# Shaping an antibody against a Porphyromonas protein

The target is a T9SS type A sorting domain-containing protein from Porphyromonas. The site is a face of strands and adjoining loops that mixes aromatic, polar and charged side chains.

Target sequence: MSSIIATGEEPSEEERDEPKEFNEILGDTQIRLYPNSVESVLTISIGSLEDKGKYAIFNMHGSLVLQGSLNHGDTKVDMSRLPAGNYAMRLFIGKEQSTWKIIKK

Starting antibody Fv: VH: EVQLVESGGGLVQPGGSLRLSCAASGFTLSSYVMSWVRQAPGKGLEWVASIDESESLIDYADSVKGRFTISADTSKNTAYLQMNSLRAEDTAVYYCARTDKRTNAEVLWGQGTLVTVSS VL: DIQMTQSPSSLSASVGDRVTITCRASQDILLQLAWYQQKPGKAPKLLIYSADDLQSGVPSRFSGSGSGTDFTLTISSLQPEDFATYYCQQDMLFMTTFGQGTKVEIK

Folding the sequences together gives this model.
């Protein structure tokens, strides 16, 4: 459970090489985030987007470092220029919002 | 029963320091975003700082960045605002507020504590 | 930062009047807007969140509308207890901002 660190499905301890993803239903919208540990590109996958959506990514100091619009289906977020570390991502869809922890390698 | 109580305001000279406290009762502080909002005499509301203790997120208004520090002590269920290098324009009533994580609205407010920065 | 501009800065109205206050954001804030009422000497009170959702305990004569950059607070039939200053607030990001306020005076 988290507002900045998203509550997702726990990955298998044995599954080192396979992408881990986080899943959540925000309002009526299913959201998938992968990979759980980002080398360059984070994918925000949205099954159905009836309202406008945005994402915002903050560093551990609370500063906004990336933002953009959400797309129906996949939104690709280029994190390649960000230093390795922990980030918080806020997703906004209509009236709903959630916060997720993103680990950049 | 569910309430926020600010304390620590007072008169201080320019360049001085004060520490404000916001004691929460009736709920667990770390489950929410806590914010400080100030209001200068006869003026509107100005957001100052917010803390999400559970996510380790902190942010400040540009006008106070580097001078003010927001923190929380979950064992005391209390949020704090350390104010350093105070200026005359920091004179205001300081409110703490509980911010709902889902809507980001300030649902619960304290009564405010007055900070006066004057020679 | 996102700038919030309210209008009017003040207004006078009679009991029973319909009152409309507007708030404009400098960039698209979706539906992430709240309205507050503040009476003299008191802390602000939340009226509307998420642009048009009425907070529990708030009279139904209050309503909100709008999305994106243009938002409206409406009081359908002004009551004597509605004398107050009203603020909009964007809270899309951690760095929230308030409008400058609208003072409503009862004739």

All structures here, and all verdicts on binding, are computed rather than measured. Numbering runs sequentially along each chain. Each variant is built on and compared with the reference, the best design so far.

1. Heavy-chain Leu57 packs against target Ile4, and light-chain Asp52 forms a salt bridge with target Lys95. Are heavy-chain L57M and light-chain D52G predicted to gain affinity together? Prediction: no, affinity falls sharply. No reliable pose emerges. Glycine cannot pair with lysine, a plausible cause, though the methionine may also contribute.

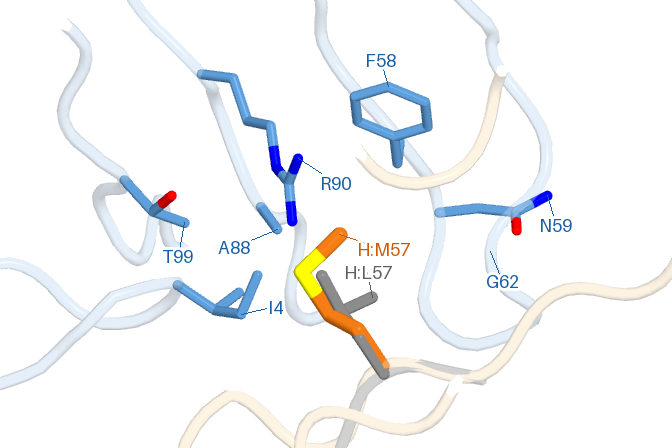
Heavy-chain L57M overlaid on the reference pose near target Ile4 and Thr99, with the old side chain gray, the new one orange and target residues blue. Only one of the repeated predictions is pictured each time, with dashes for its possible hydrogen bonds; some don't hold up in repeat predictions, and the text doesn't count them.

2. Light-chain Ser50, Asp52 and Asp53 surround target Lys95, both aspartates through salt bridges. Could you check whether light-chain S50P, D52W and D53K give the target a stronger predicted partner? Prediction: no, a far weaker one. The complex cannot be modelled with confidence. Removing two acids and adding a positive charge probably makes this loop inhospitable to lysine.

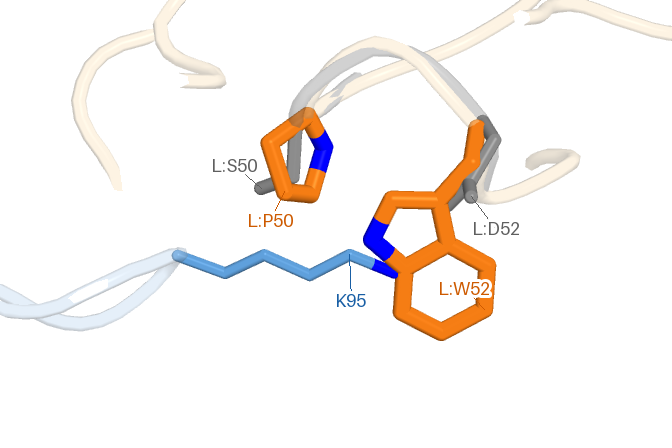
Light-chain S50P and D52W overlaid on the reference pose beside target Lys95.

3. Heavy-chain Leu57 rests on target Ile4, while light-chain Asp91 has no steady contact. What's the likely effect of heavy-chain L57I with light-chain D91N? Prediction: likely a gain in binding, and both carry forward. Ile57 grazes target Thr99, Asn91 grazes target Arg90, and heavy-chain Glu55 lets go of target Ile4. These faint new contacts do not explain the gain.

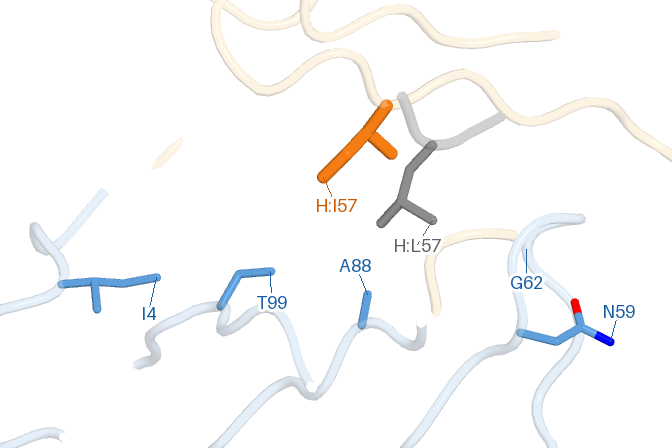
Heavy-chain L57I with target Ile4, Ala88 and Thr99.

4. Heavy-chain Asn104 brushes target Arg90 and Gln97, light-chain Asp53 pairs with target Lys95, and light-chain Phe94 covers target Phe58, Ala88 and Arg90. Where does heavy-chain N104H with light-chain D53S and F94H stand? Prediction: behind the reference. His104 hydrogen-bonds to Arg90, but Ser53 trades a salt bridge for a hydrogen bond, and His94 leaves Ala88 and Arg90. Weaker charge pairing and less nonpolar cover could both matter.

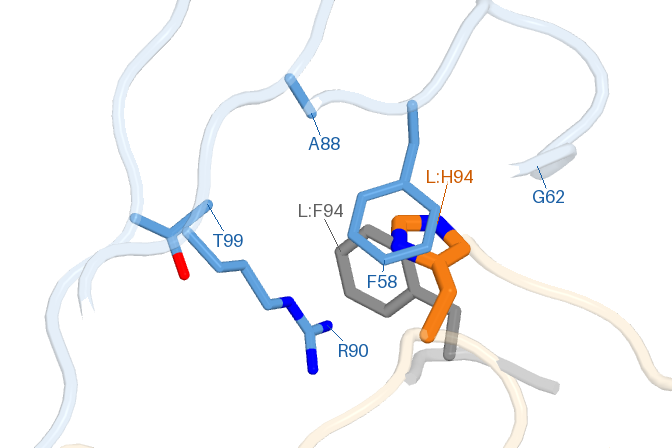
Light-chain F94H with target Phe58, Gly62, Ala88 and Arg90.

5. Light-chain Ser50 and Asp53 both lie against target Lys95. Is light-chain S50Q plus D53W expected to raise affinity? Prediction: no, it greatly reduces affinity. No dependable pose is found. Tryptophan removes a charge partner and adds bulk, either of which might unsettle the loop around the lysine.

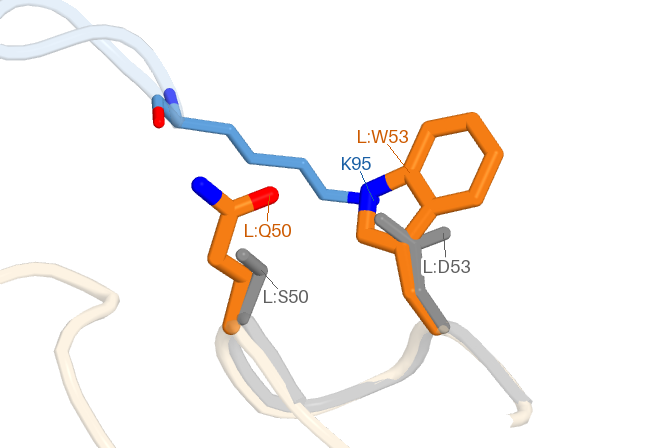
Light-chain S50Q and D53W overlaid on the reference pose beside target Lys95.

6. Heavy-chain Lys101 makes a backbone hydrogen bond to target Gln97, and heavy-chain Glu106 has no lasting contact. Would heavy-chain K101R and E106N make a stronger partner in the model? Prediction: no, a weaker one. The pose shifts and Arg101 lies against target Ser2 instead, while Asn106 stays out of contact. The contacts do not show which substitution is responsible.

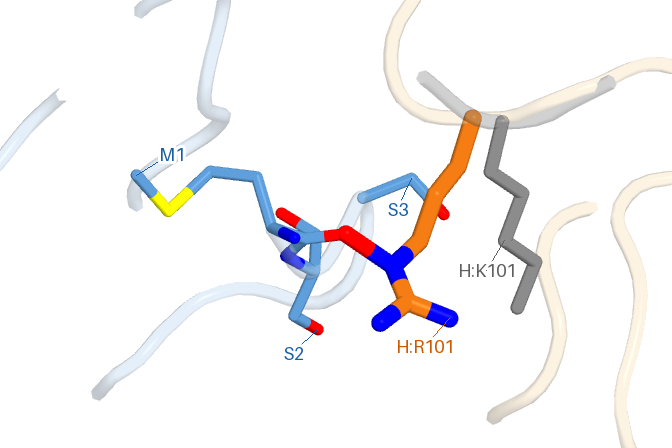
Heavy-chain K101R with target Met1, Ser2 and Ser3.

7. Heavy-chain Asn104 lightly touches target Arg90 and Gln97, and light-chain Gln32 packs against target Phe92. What should we expect from heavy-chain N104M with light-chain Q32A? Prediction: likely a large loss in binding. The pose becomes uncertain. Both substitutions remove side-chain hydrogen-bonding groups, which may suit this partly polar patch poorly.

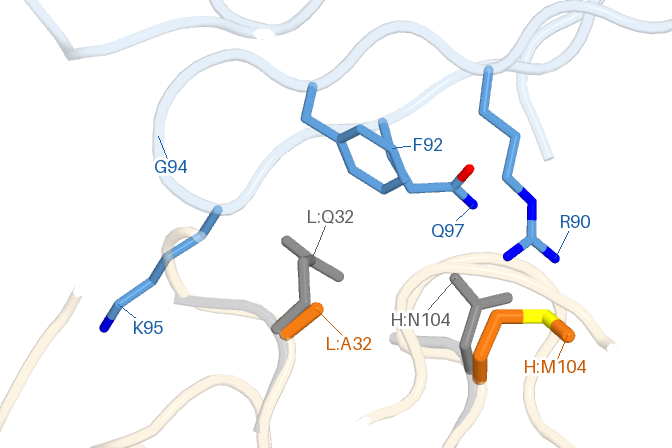
Light-chain Q32A and heavy-chain N104M overlaid on the reference pose near target Arg90, Phe92 and Gln97.

8. Heavy-chain Glu55 now has no steady contact. Light-chain Leu93 touches target Phe58 and Leu64, and light-chain Phe94 touches target Phe58, Ala88 and Arg90. Where does heavy-chain E55A with light-chain L93A and F94M place? Prediction: ahead of the reference, so all three are kept. Ala55 grazes target Lys101, the Ala93 backbone hydrogen-bonds to Arg90, and Met94 extends the old packing to target Thr99. A smaller residue beside a flexible one may seat the loop better, even though light-chain Asp28 loses its bonds to the target.

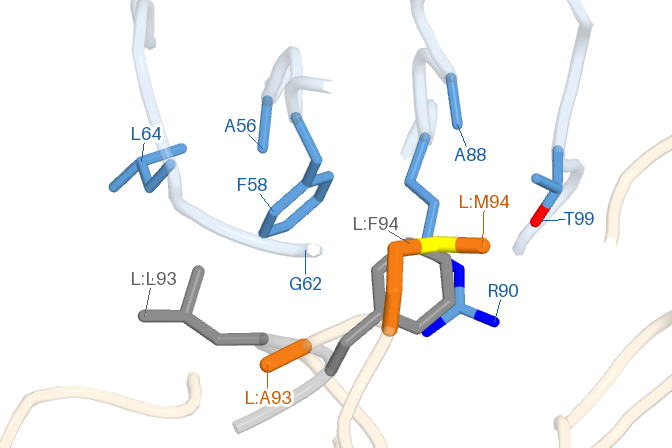
Light-chain F94M and L93A with target Phe58, Leu64, Ala88, Arg90 and Thr99.

9. Heavy-chain Asn104 now hydrogen-bonds to target Arg90, and light-chain Met95 rests on target Gly62. Do heavy-chain N104Q and light-chain M95V increase predicted affinity? Prediction: yes, affinity improves, and both are retained. Gln104 keeps the hydrogen bond and adds packing on Arg90 and target Gln97, while Val95 only skims target His61 and Gly62. Light-chain Gln32 and Asn91 gain hydrogen bonds to Gln97. The longer amide may help, but its share is not isolated.

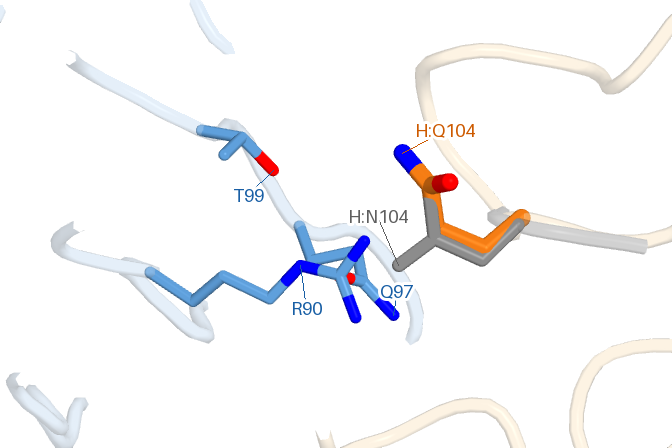
Heavy-chain N104Q with target Arg90, Gln97 and Thr99.

10. Heavy-chain Ile57 packs on target Lys101, light-chain Asp53 pairs with target Lys95, and light-chain Ala93 contacts target Phe58 and Arg90. Could you check whether heavy-chain I57V with light-chain D53E and A93S models as a stronger partner? Prediction: no, a weaker one. The pose moves. Glu53 keeps the salt bridge, but Val57 makes only glancing contact, and Ser93 exchanges Phe58 packing for a hydrogen bond to the target Gly62 backbone. Reduced nonpolar contact is a possible cause.

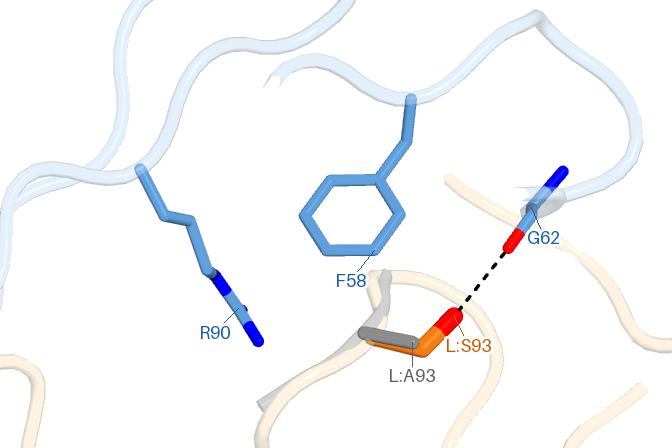
Light-chain A93S with target Phe58, Gly62 and Arg90, the old binder overlaid on the new pose.

11. Heavy-chain Gln104 hydrogen-bonds to target Arg90, while light-chain Gln32 bonds to target Gln97 and packs on target Phe92. What's the likely effect of heavy-chain Q104Y and light-chain Q32T? Prediction: likely a loss in binding. Both keep their packing and Tyr104 bonds to target Thr99, but the two original hydrogen bonds vanish, as does the salt bridge from heavy-chain Arg102 to target Glu96. Packing alone seems insufficient here.

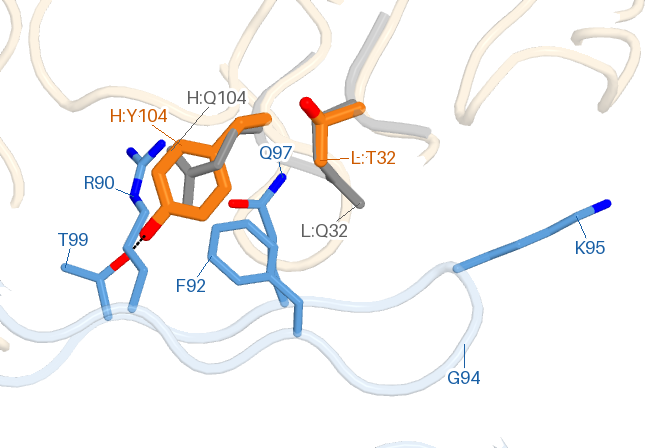
Heavy-chain Q104Y and light-chain Q32T with target Arg90, Phe92, Gln97 and Thr99.

12. Heavy-chain Lys101 now just grazes target Gln97. Light-chain Met92 packs on target Phe92 and bonds through its backbone to target Arg90. Would you tell me where heavy-chain K101R with light-chain M92F stands? Prediction: ahead of the reference, which it replaces. Both positions keep their contacts, and heavy-chain Ile57 gains packing on target Thr99. Since K101R also appeared in a weaker variant, the meeting of two aromatic rings is the more appealing explanation, though unproven.

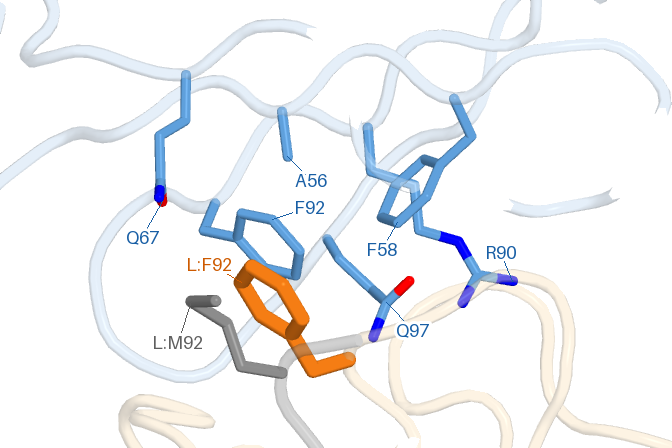
Light-chain M92F with target Phe58, Arg90 and Phe92.

13. Heavy-chain Arg101 skims target Gln97, and light-chain Ser50 packs on target Lys95 and bonds to its backbone. Are heavy-chain R101A and light-chain S50R predicted to add affinity? Prediction: no, affinity is about unchanged, and the reference stays. Ala101 makes a backbone hydrogen bond to Gln97, and Arg50 forms a salt bridge with target Glu96. Heavy-chain Ile57 and Arg102 lose some packing, perhaps cancelling those gains.

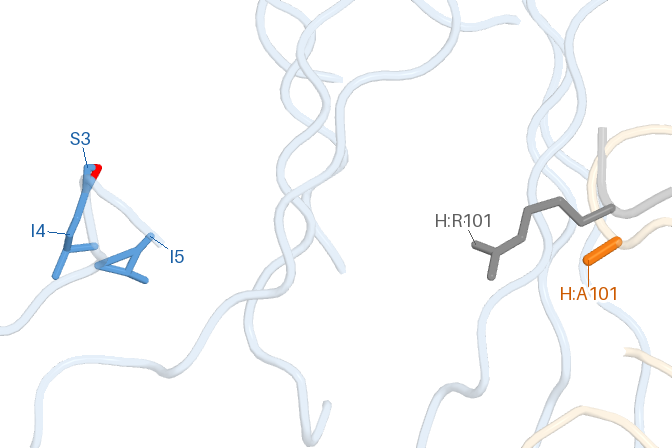
Heavy-chain R101A with target Ser3, Ile4 and Ile5.

14. Heavy-chain Glu53 has no steady contact, while heavy-chain Gln104 and light-chain Gln32 both bond to and pack against the patch of target Arg90, Phe92 and Gln97. Do heavy-chain E53L and Q104N with light-chain Q32S offer a stronger predicted partner? Prediction: no, a roughly equivalent one, so none is kept. The pose shifts and Leu53 remains out of contact. Asn104 bonds to Arg90 and Gln97, and Ser32 to Gln97. Keeping these hydrogen bonds may be what lets shorter side chains suffice.

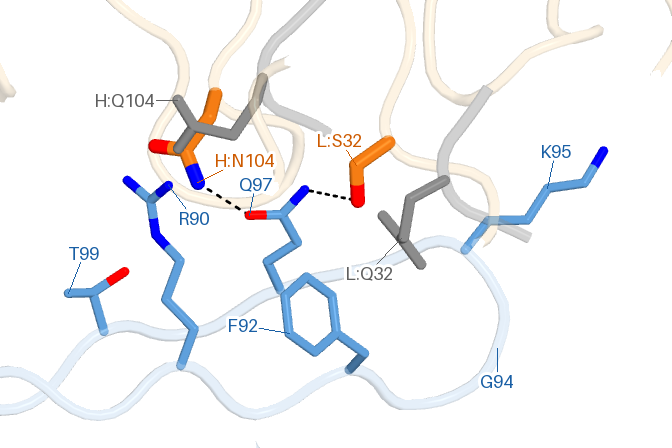
Heavy-chain Q104N and light-chain Q32S with target Arg90, Phe92 and Gln97.

15. Heavy-chain Arg101 brushes target Gln97, light-chain Asp53 pairs with target Lys95, and light-chain Phe92 meets target Phe92 and Arg90. What is likely to follow from heavy-chain R101G with light-chain D53S and F92M? Prediction: likely a loss in binding. Gly101 and Met92 keep the same contacts, but Ser53 hardly reaches Lys95. The missing salt bridge probably costs something, and the missing ring may too.

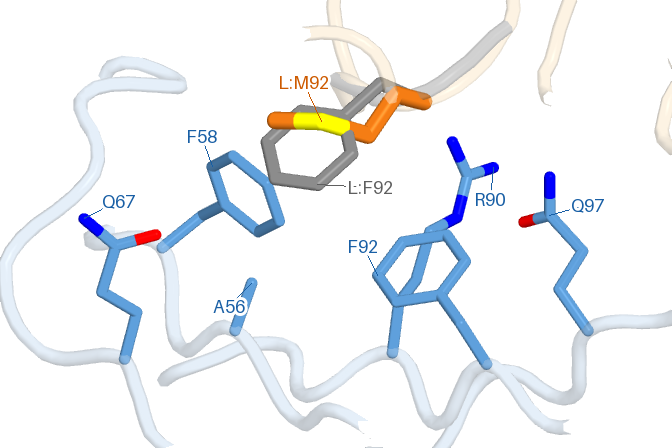
Light-chain F92M with target Phe58, Arg90 and Phe92.

16. Heavy-chain Arg102 forms a salt bridge with target Glu96 and a backbone bond with target Gln97. The light-chain Asn91 backbone bonds to target Arg90 and Gln97. Where does heavy-chain R102H with light-chain N91A land? Prediction: about level with the reference, which remains. All these backbone bonds survive. His102 gives up the salt bridge but packs on target Leu26 and Glu96 and adds a bond to the Gln97 backbone, which may compensate.

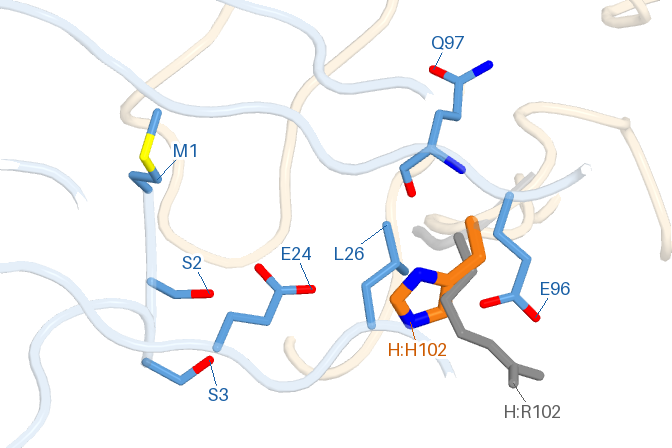
Heavy-chain R102H with target Leu26, Glu96 and Gln97.

The best design overall is variant 12, predicted to bind far better than the start, with a confidently modelled interface. It carries heavy-chain E55A, L57I, K101R and N104Q, and light-chain D91N, M92F, L93A, F94M and M95V.

Final sequence: VH: EVQLVESGGGLVQPGGSLRLSCAASGFTLSSYVMSWVRQAPGKGLEWVASIDESASIIDYADSVKGRFTISADTSKNTAYLQMNSLRAEDTAVYYCARTDRRTQAEVLWGQGTLVTVSS VL: DIQMTQSPSSLSASVGDRVTITCRASQDILLQLAWYQQKPGKAPKLLIYSADDLQSGVPSRFSGSGSGTDFTLTISSLQPEDFATYYCQQNFAMVTTFGQGTKVEIK

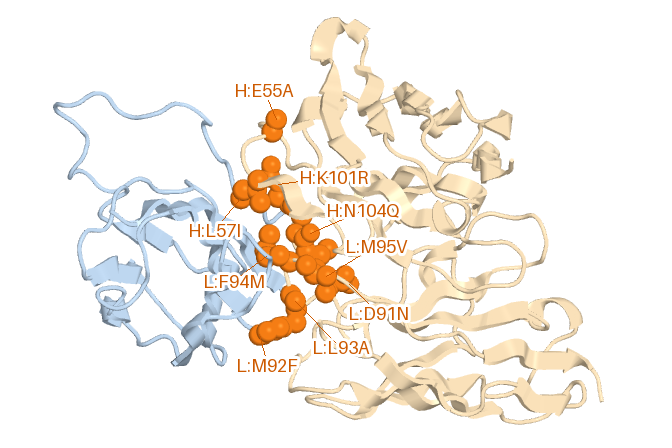
The whole final complex, with the target pale blue, the binder pale orange and side chains that differ from the start as orange spheres.

So what does this target want? Substitutions always came in groups, so each preference is an inference. The predictions favor aspartates at light-chain 52 and 53 to meet target Lys95. They favor nonpolar packing from light-chain Phe92, Ala93 and Met94 across target Phe92, Phe58 and Ala88, and from heavy-chain Ile57 along target Thr99, Trp100 and Lys101.

Target Arg90 and Gln97 appear to want hydrogen bonds, supplied by an amide at heavy-chain 104, glutamine or serine at light-chain 32, and the backbones of light-chain 91 to 93 and heavy-chain 102. The side chains at light-chain 91 and heavy-chain 101 and 102 look more negotiable.

The predictions argue against replacing either aspartate beside target Lys95, putting polar residues at light-chain 93 or 94, or giving up the hydrogen bonds made by heavy-chain 104 and light-chain 32.